The starting design is a nanobody modelled against a largely helical face of 7,8-dihydroneopterin aldolase from Alphaproteobacteria, with all three CDR loops in contact. Every structure and binding effect described here comes from computation, not measurement.

Target sequence: MNKSETIIQQVFLKDFEVICSIGVHKHEKKRPQKLLLNLELNVENIPSFGDKLEFAVCYEEIANKIRSIASRGHMNLIETFAERIVSCCEEDPRIKRIKIVIEKPGVIKGALSAGVTISRDVNQN

Starting nanobody: QVQLQESGGGLVQPGGSLRLSCSASGSFGRVIEKGWYRQALGKQRELVANIFGAGRTSYIDSVKGRFTISRDNAKNMVYLQMNSLKPEDTAVYFCNAGAFNAEDGFIFEDYWGQGTQVTVSS

Predicted structure:
Amino acid sequence: MNKSETIIQQVFLKDFEVICSIGVHKHEKKRPQKLLLNLELNVENIPSFGDKLEFAVCYEEIANKIRSIASRGHMNLIETFAERIVSCCEEDPRIKRIKIVIEKPGVIKGALSAGVTISRDVNQN
Amino acid sequence: QVQLQESGGGLVQPGGSLRLSCSASGSFGRVIEKGWYRQALGKQRELVANIFGAGRTSYIDSVKGRFTISRDNAKNMVYLQMNSLKPEDTAVYFCNAGAFNAEDGFIFEDYWGQGTQVTVSS
């Protein structure tokens, strides 16, 4: 099926600091900690813009939703937080790939951070 | 306005099976996950199993291979099939949904049922 060229974009949040109650250790359950999140969304089927926001994937809305998920009660695993973010993003059918890096800065001596990367293809027709 | 209602709890012998059901009424916004939690006497509520919007499931280690979470989106139902039950599984089981508010799509909220008792004893 031939069409006008589909615009392919990557929408991202870089070094997004989020306060989250997360982790399996007692000290982590006692108080929230700062996480560093990097999100990359591969977005397809964006029509030509007339400078209108409704045609774009809104990173500000995504950031607000992520903050709201993070403020929920305690999560044991970073993977749970990541899965919630994936579920949040998947509803927009234009998003075709999600990469999430979540880091705990300064928790391992000698390392800047420790964390998880999750990459997932979504909305594959 | 959202209400969750559990059913299917009861008394069962070790090795037995139960199937918990959770029905939902009211208006959710965007549902991110549904799940089952349990709280044994004198302990904190703990996650048992959950299912995310795309169908991915997760279980705590102590129930893997014995419990199965499933859902029927058309009926707004979520289920927990519990097989090979042990005395350690005795607890009140709660249905949970994590969803964005229907009126404000940016507020993530937890909704809880009242709980159903599961007792495993000889």
């Amino acid at each position: 099926m031939n069409k006008s060229e589909t615009i392919i974009q990557q929408v991202f949040l870089k070094d997004f600091e989020v306060i989250c109650s997360i982790g399996v250790h007692k000290h982590e359950k006692k108080r929230p900690q700062k996480l560093l999140l990097n999100l990359e969304l591969n977005v397809e089927n964006i029509p030509s813009f007339g400078d209108k926001l409704e045609f774009a994937v809104c990173y500000e809305e995504i950031a607000n939703k992520i903050r709201s998920i993070a403020s929920r009660g305690h999560m044991n695993l970073i993977e749970t937080f990541a899965e919630r973010i994936v579920s949040c993003c998947e509803e927009d059918p234009r998003i075709k790939r999600i990469k999430i890096v979540i880091e705990k800065p300064g928790v391992i001596k000698g390392a800047l951070s420790a964390g998880v990367t999750i990459s997932r293809d979504v909305n594959q027709n | 306005q959202v209400q969750l209602q559990e059913s299917g709890g009861g008394l069962v012998q070790p090795g037995g099976s139960l199937r918990l059901s959770c029905s939902a009424s009211g208006s959710f916004g965007r549902v991110i996950e549904k799940g089952w939690y349990r709280q044994a006497l004198g302990k904190q509520r703990e996650l048992v199993a959950n299912i995310f919007g795309a169908g991915r499931t997760s279980y705590i280690d102590s129930v893997k291979g014995r419990f199965t979470i499933s859902r029927d989106n058309a009926k707004n139902m979520v289920y927990l099939q519990m097989n090979s039950l042990k005395p350690e599984d005795t607890a009140v089981y709660f249905c949970n949904a994590g969803a964005f508010n229907a009126e404000d799509g940016f507020i993530f909220e937890d909704y809880w049922g009242q709980g159903t008792q599961v007792t495993v004893s000889s």

Numbering runs sequentially along each chain, without an antibody scheme. The binder's CDR1 lies over target residues R84, S87, C88 and E91, its CDR2 beside E83 and E90, and its CDR3 along the stretch from E61 to R72. Replacements are always in the binder, and the starting design is the first lead.

What happens with R56V in CDR2 and F100L in CDR3? Predicted affinity falls sharply, and the mutant cannot be placed reliably. R56 forms salt bridges with target E83 and E90, while F100 rests against K65, I69 and C88. Valine has no charge and leucine no ring, so either loss could be responsible.

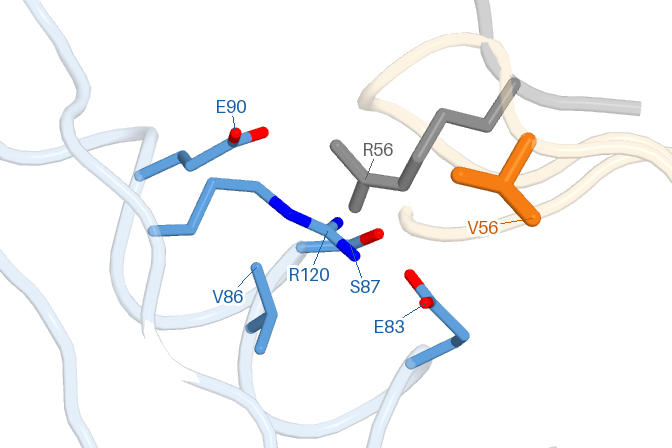
R56V near target E83, E90 and R120, with the old side chain gray, the new one orange and target residues blue. These views use one predicted model apiece and draw its polar contacts as dashes; some don't hold up in repeat predictions, and the text doesn't count them.

How does I32W in CDR1 fare alongside F100E? It ranks far lower, with no dependable pose. I32 nestles against target R84, S87 and C88, where tryptophan may be too bulky, and glutamate at 100 would bring a charge toward the nonpolar target I69.

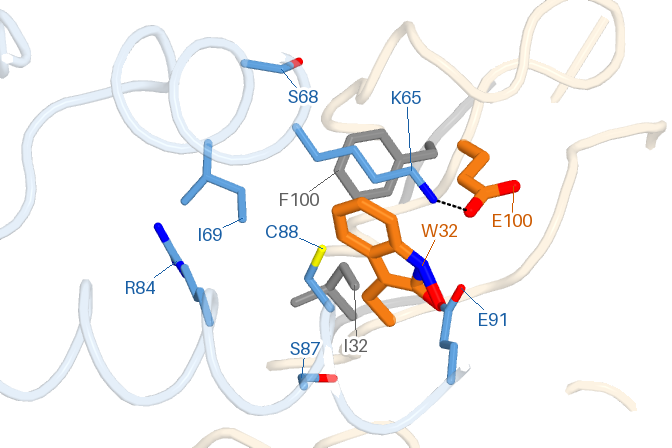
I32W and F100E among target K65, I69, R84 and C88.

Do E103D and F106D, both in CDR3, change the ranking? It stays about level, and the current lead is kept. Neither acid at 103 holds a steady contact. D106 gives up the ring's packing against target E61 and K65 but retains the backbone hydrogen bond to S68, suggesting that the ring is dispensable in this design.

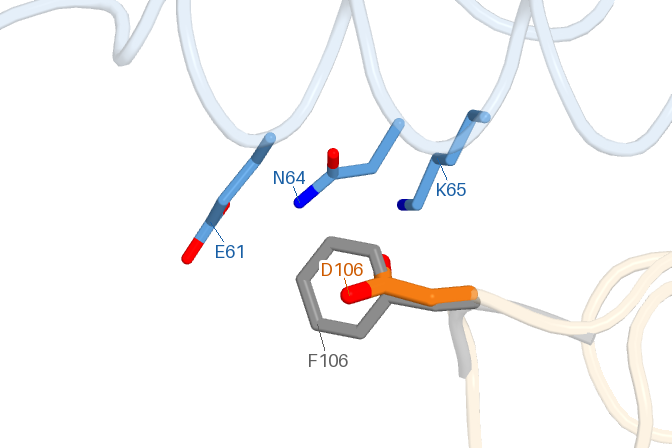
F106D beside target E61, N64 and K65.

What follows from G53R and A54V in CDR2? The mutant is predicted to bind more weakly, and its placement is uncertain. G53 and A54 only graze target S87 and E90, respectively. Larger side chains may crowd the surface or distort the loop.

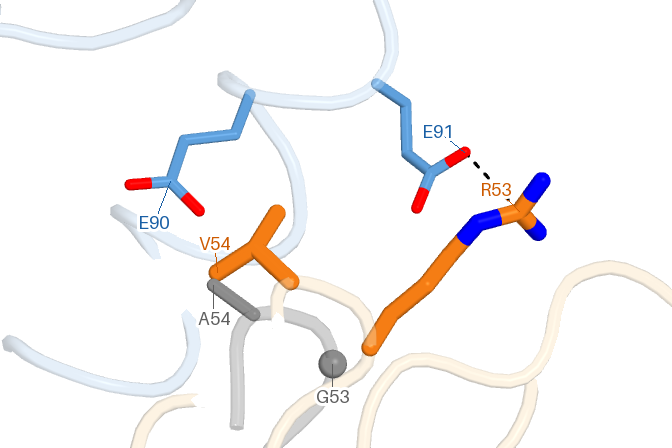
G53R and A54V near target E90 and E91.

Where do the CDR3 replacements G98L and F106L leave the design? Predicted affinity rises greatly, and this becomes the current lead. L98 brushes target R84, whereas glycine brushes R72. L106 shifts its packing from target E61 and K65 to N64, keeping the backbone bond to S68. Elsewhere, binder A54 gains a backbone hydrogen bond to target S87, while R56 loses its salt bridge to target E90 and F108 its backbone bond to S68. These contacts do not readily explain so large a gain; leucine in place of flexible glycine might steady the loop.

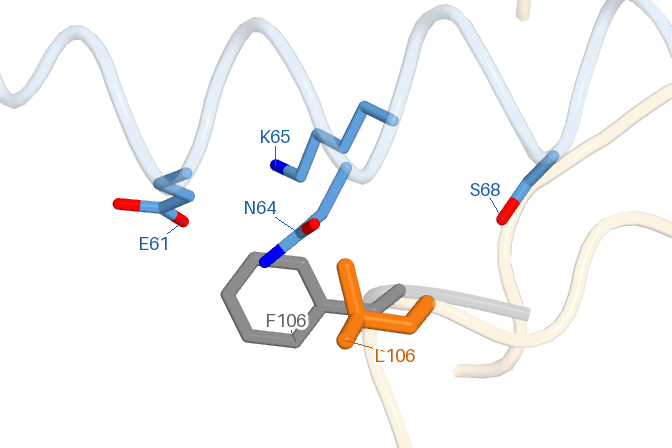
F106L with target E61, N64, K65 and S68.

What is the effect of combining I32H, R56K and L98I? The mutant underperforms badly in silico. H32 hydrogen-bonds to the backbone of target C88 but no longer packs against R84 or C88, and I98 leans on target R72. K56 keeps neither the salt bridge to target E83 nor any other steady contact, so positive charge alone may not substitute for arginine's reach and shape.

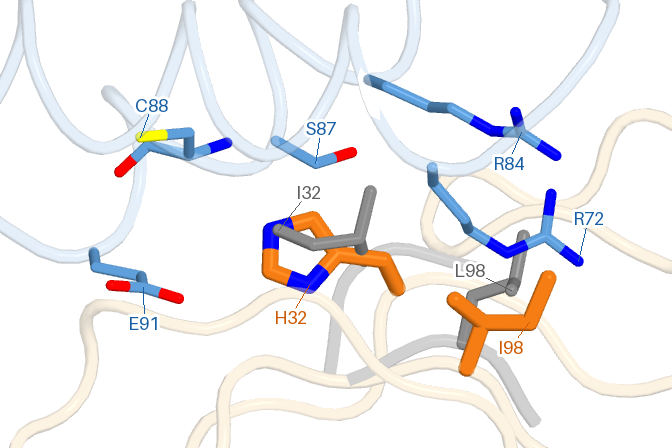
I32H and L98I amid target R72, R84, S87 and C88.

How does CDR3 respond to F108H with D110E? Predicted binding is far weaker, and no trustworthy pose emerges. F108 covers target S68, I69 and R72, and D110 pairs with R72. Histidine is smaller and more polar, while glutamate extends the acid's reach; either could upset the fit.

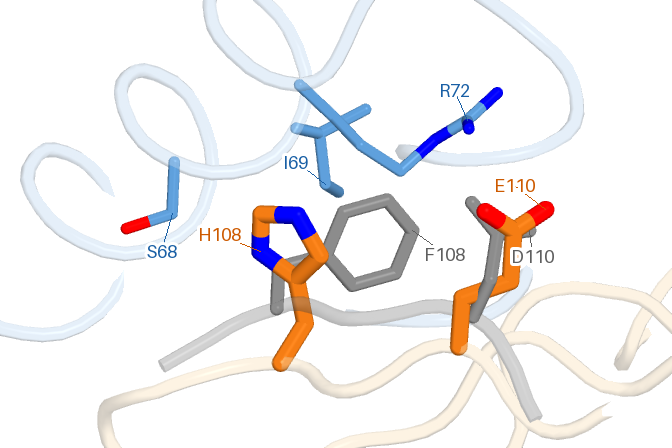
F108H and D110E, overlaid on the earlier design's pose, by target S68, I69 and R72.

What about R30K in CDR1 with F52Y in CDR2? Predicted affinity is essentially unchanged, so neither is adopted. Like arginine in the current lead, K30 bonds to the backbone of target S87, pairs with E90 and packs against E91. Y52 retains the ring's contacts with target E83 and R84 but leaves T80. The similar chemistry fits the similar rank.

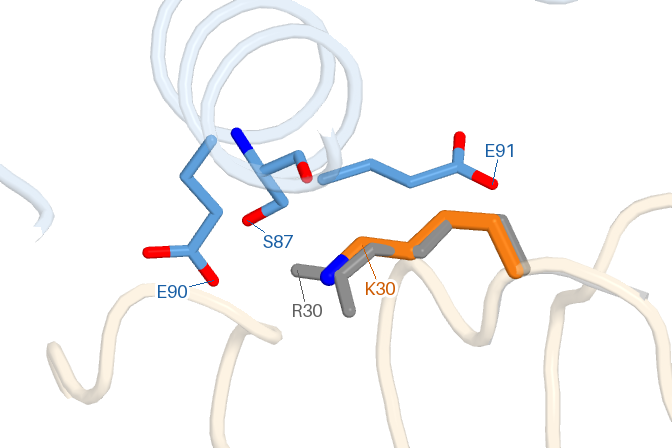
R30K next to target S87, E90 and E91.

How does a mutant carrying F52W and L98D compare? It ranks far below the current lead and has no reliable placement. F52 lies against target T80, E83 and R84, where tryptophan would need more room. Aspartate at 98 might seem a partner for target R84, but it could be costly to shield from water.

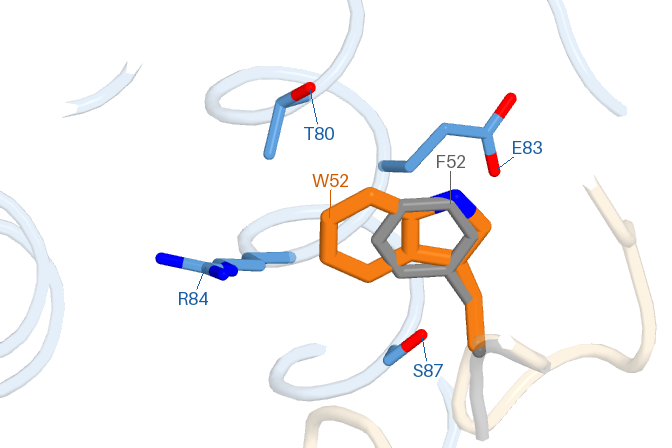
F52W, superimposed on the earlier design's pose, with target T80, E83, R84 and S87.

What comes of E33D in CDR1 together with F100Y? Predicted affinity drops steeply, leaving the pose unresolved. The shorter acid may fail to reach target R84, the salt-bridge partner of E33. Tyrosine would also add a polar hydroxyl to a ring that sits against target K65 and I69.

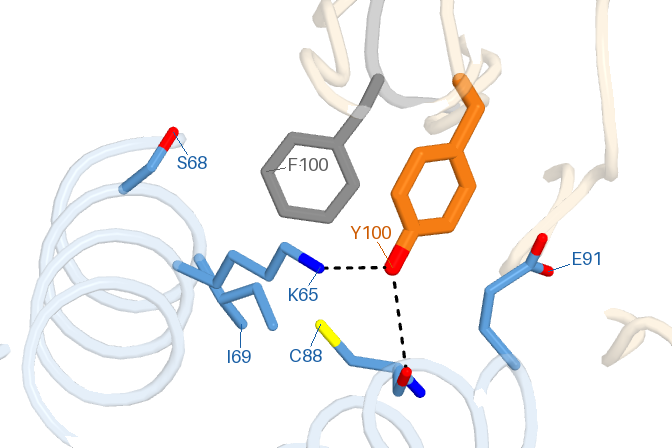
F100Y near target K65, I69 and C88.

Which way do A54E and R56N in CDR2 move the ranking? Far down, with no convincing pose. The backbone of A54 bonds to target S87 and E90, and R56 pairs with target E83. Adding an acid while removing a positive charge probably clashes with this acidic patch.

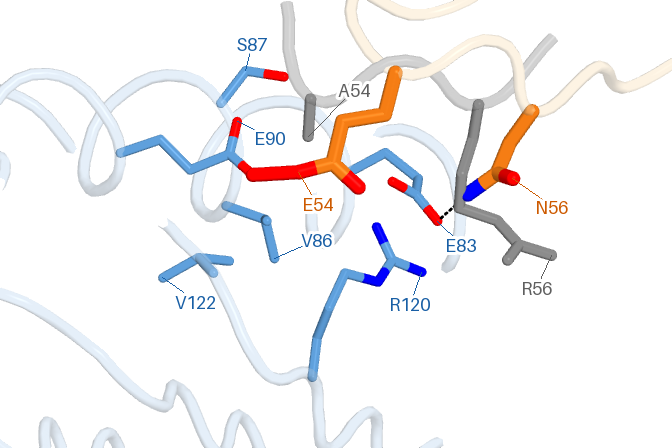
A54E and R56N facing target E83, S87, E90 and R120.

What do G105K, L106F and D110G do in CDR3? The mutant is predicted to bind more tightly and becomes the current lead. Where glycine only skims target K65, K105 packs against E61 and K65 and forms a salt bridge with E61. The restored F106 spans target E61, N64 and K65. G110 gives up the salt bridge to target R72, so the added contacts plausibly outweigh that loss, though no single replacement can be credited.

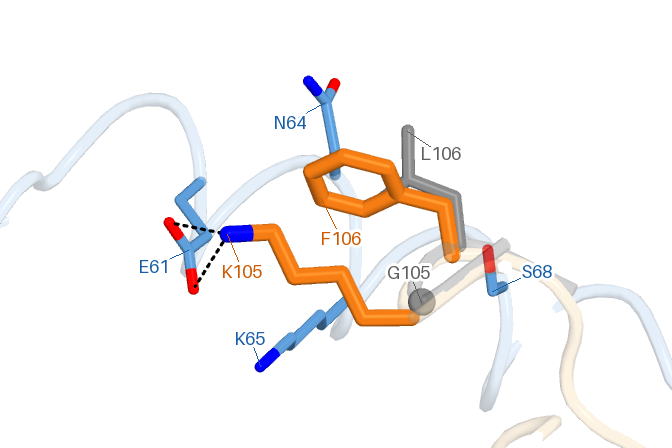
L106F and G105K alongside target E61, N64, K65 and S68.

How do F52W, L98M and F108V perform together? Predicted affinity falls. W52 trades target T80 for S87, M98 settles against R84, and V108 touches the same residues as phenylalanine, presumably over less area. Binder R30 and I32 both lose contact with target S87, a CDR1 shift that may contribute despite new salt bridges elsewhere.

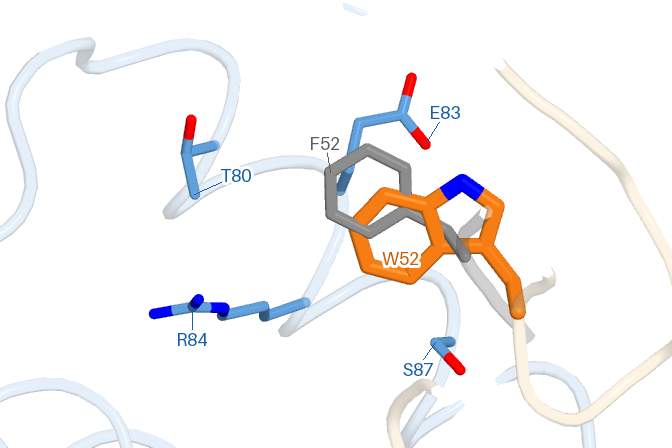
F52W against target T80, E83, R84 and S87.

And if F52Y is paired with R30S? This mutant outperforms the current lead in silico and takes its place. S30 hydrogen-bonds to target E91, giving up arginine's links to S87 and E90. Y52 keeps target E83 and moves from T80 and R84 to S87, while binder A54 loses its backbone bond to S87. Since F52Y with R30K is neutral in an earlier lead, the gain may depend on serine or on the changed CDR3.

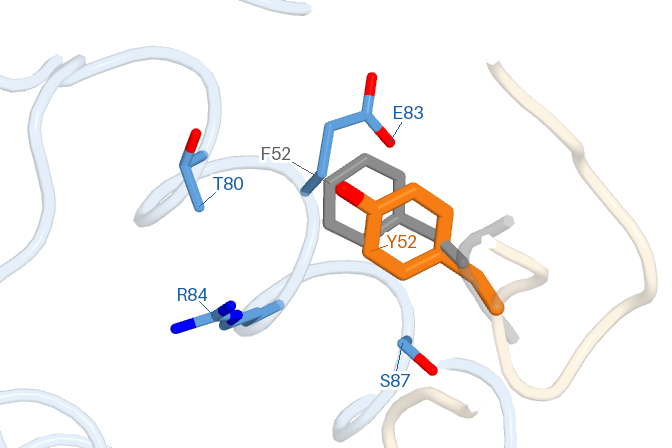
F52Y among target T80, E83, R84 and S87.

What results from Y52R with F108A? The design ranks lower. R52 still touches target E83 but brings its positive charge close to R84, a likely repulsion. A108 keeps the ring's neighbours and gains a backbone bond to target S68, yet offers much less surface. In CDR1, S30 loses its bond to target E91, and I32 its packing against S87 and C88.

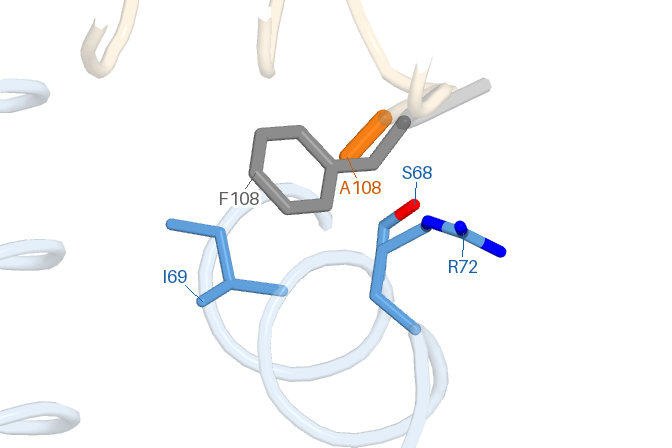
F108A beside target S68, I69 and R72.

Where does the combination of S30P, L98F and K105R land? It is predicted to bind more weakly. P30 touches target E91 but lacks serine's hydrogen-bonding hydroxyl, and F98 rests on R84 as leucine now does. R105 preserves the salt bridge to target E61 without lysine's packing against E61 and K65. The losses at 30 and 105 are plausible causes.

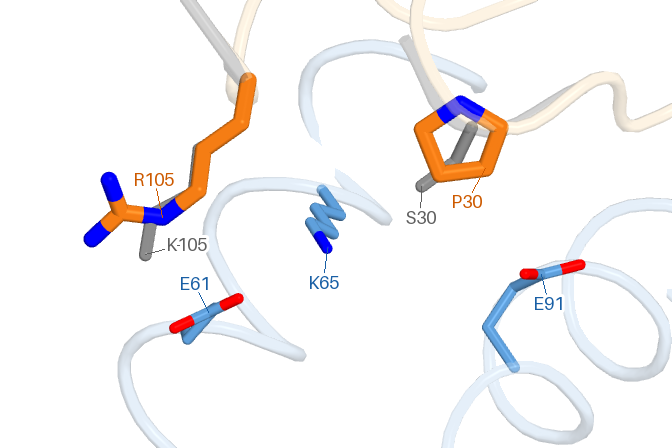
K105R and S30P with target E61, K65 and E91.

How does the design take Y52F, K105P and G110D? It underperforms in silico. F52 returns to target T80 and R84, and D110 recovers the salt bridge to R72. However, P105 loses target E61 and scarcely reaches K65, and binder S30 no longer hydrogen-bonds to E91. The recovered contacts apparently do not make up for those lost.

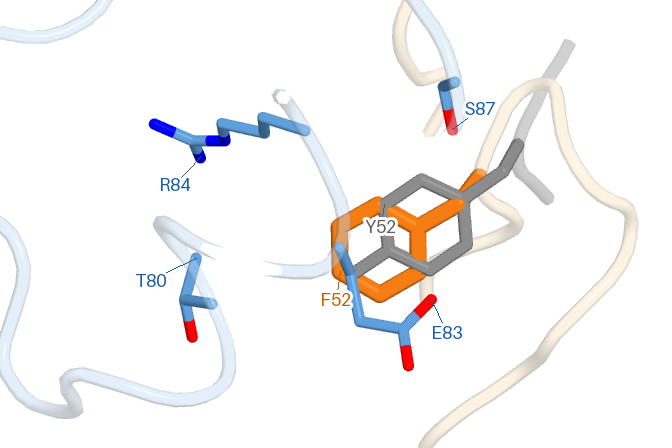
Y52F near target T80, E83, R84 and S87.

The best design overall carries R30S, F52Y, G98L, G105K and D110G. It ranks far above the start and has a confidently predicted interface.

Final nanobody: QVQLQESGGGLVQPGGSLRLSCSASGSFGSVIEKGWYRQALGKQRELVANIYGAGRTSYIDSVKGRFTISRDNAKNMVYLQMNSLKPEDTAVYFCNALAFNAEDKFIFEGYWGQGTQVTVSS

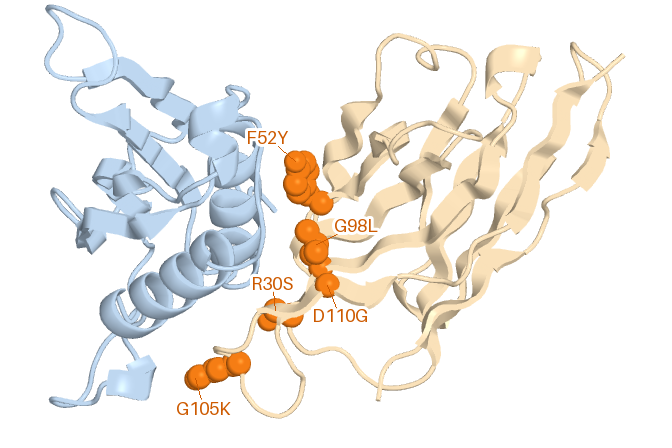
The final complex, with the target pale blue, the binder pale orange and side chains that differ from the start as orange spheres.

The predictions favor a binder that lays nonpolar side chains across this target's helices: I32 on target R84, S87 and C88, L98 on R84, F100 on K65 and I69, and F108 on S68, I69 and R72. They also favor well-placed charges, with binder E33 meeting target R84, R56 meeting E83 and E90, and K105 meeting E61. Tyrosine or phenylalanine suits binder position 52, and serine at 30 supplies a hydrogen bond to target E91. Position 106 is more tolerant, keeping its backbone bond to target S68 with each side chain tried, and an acid at 110 is not required.

Because the replacements come in combinations, the cautions are inferences. The predictions argue against enlarging binder positions 53 and 54, replacing R56, shortening E33, altering I32 or the rings at 100 and 108, and putting tryptophan or arginine at 52 or an acid at 98.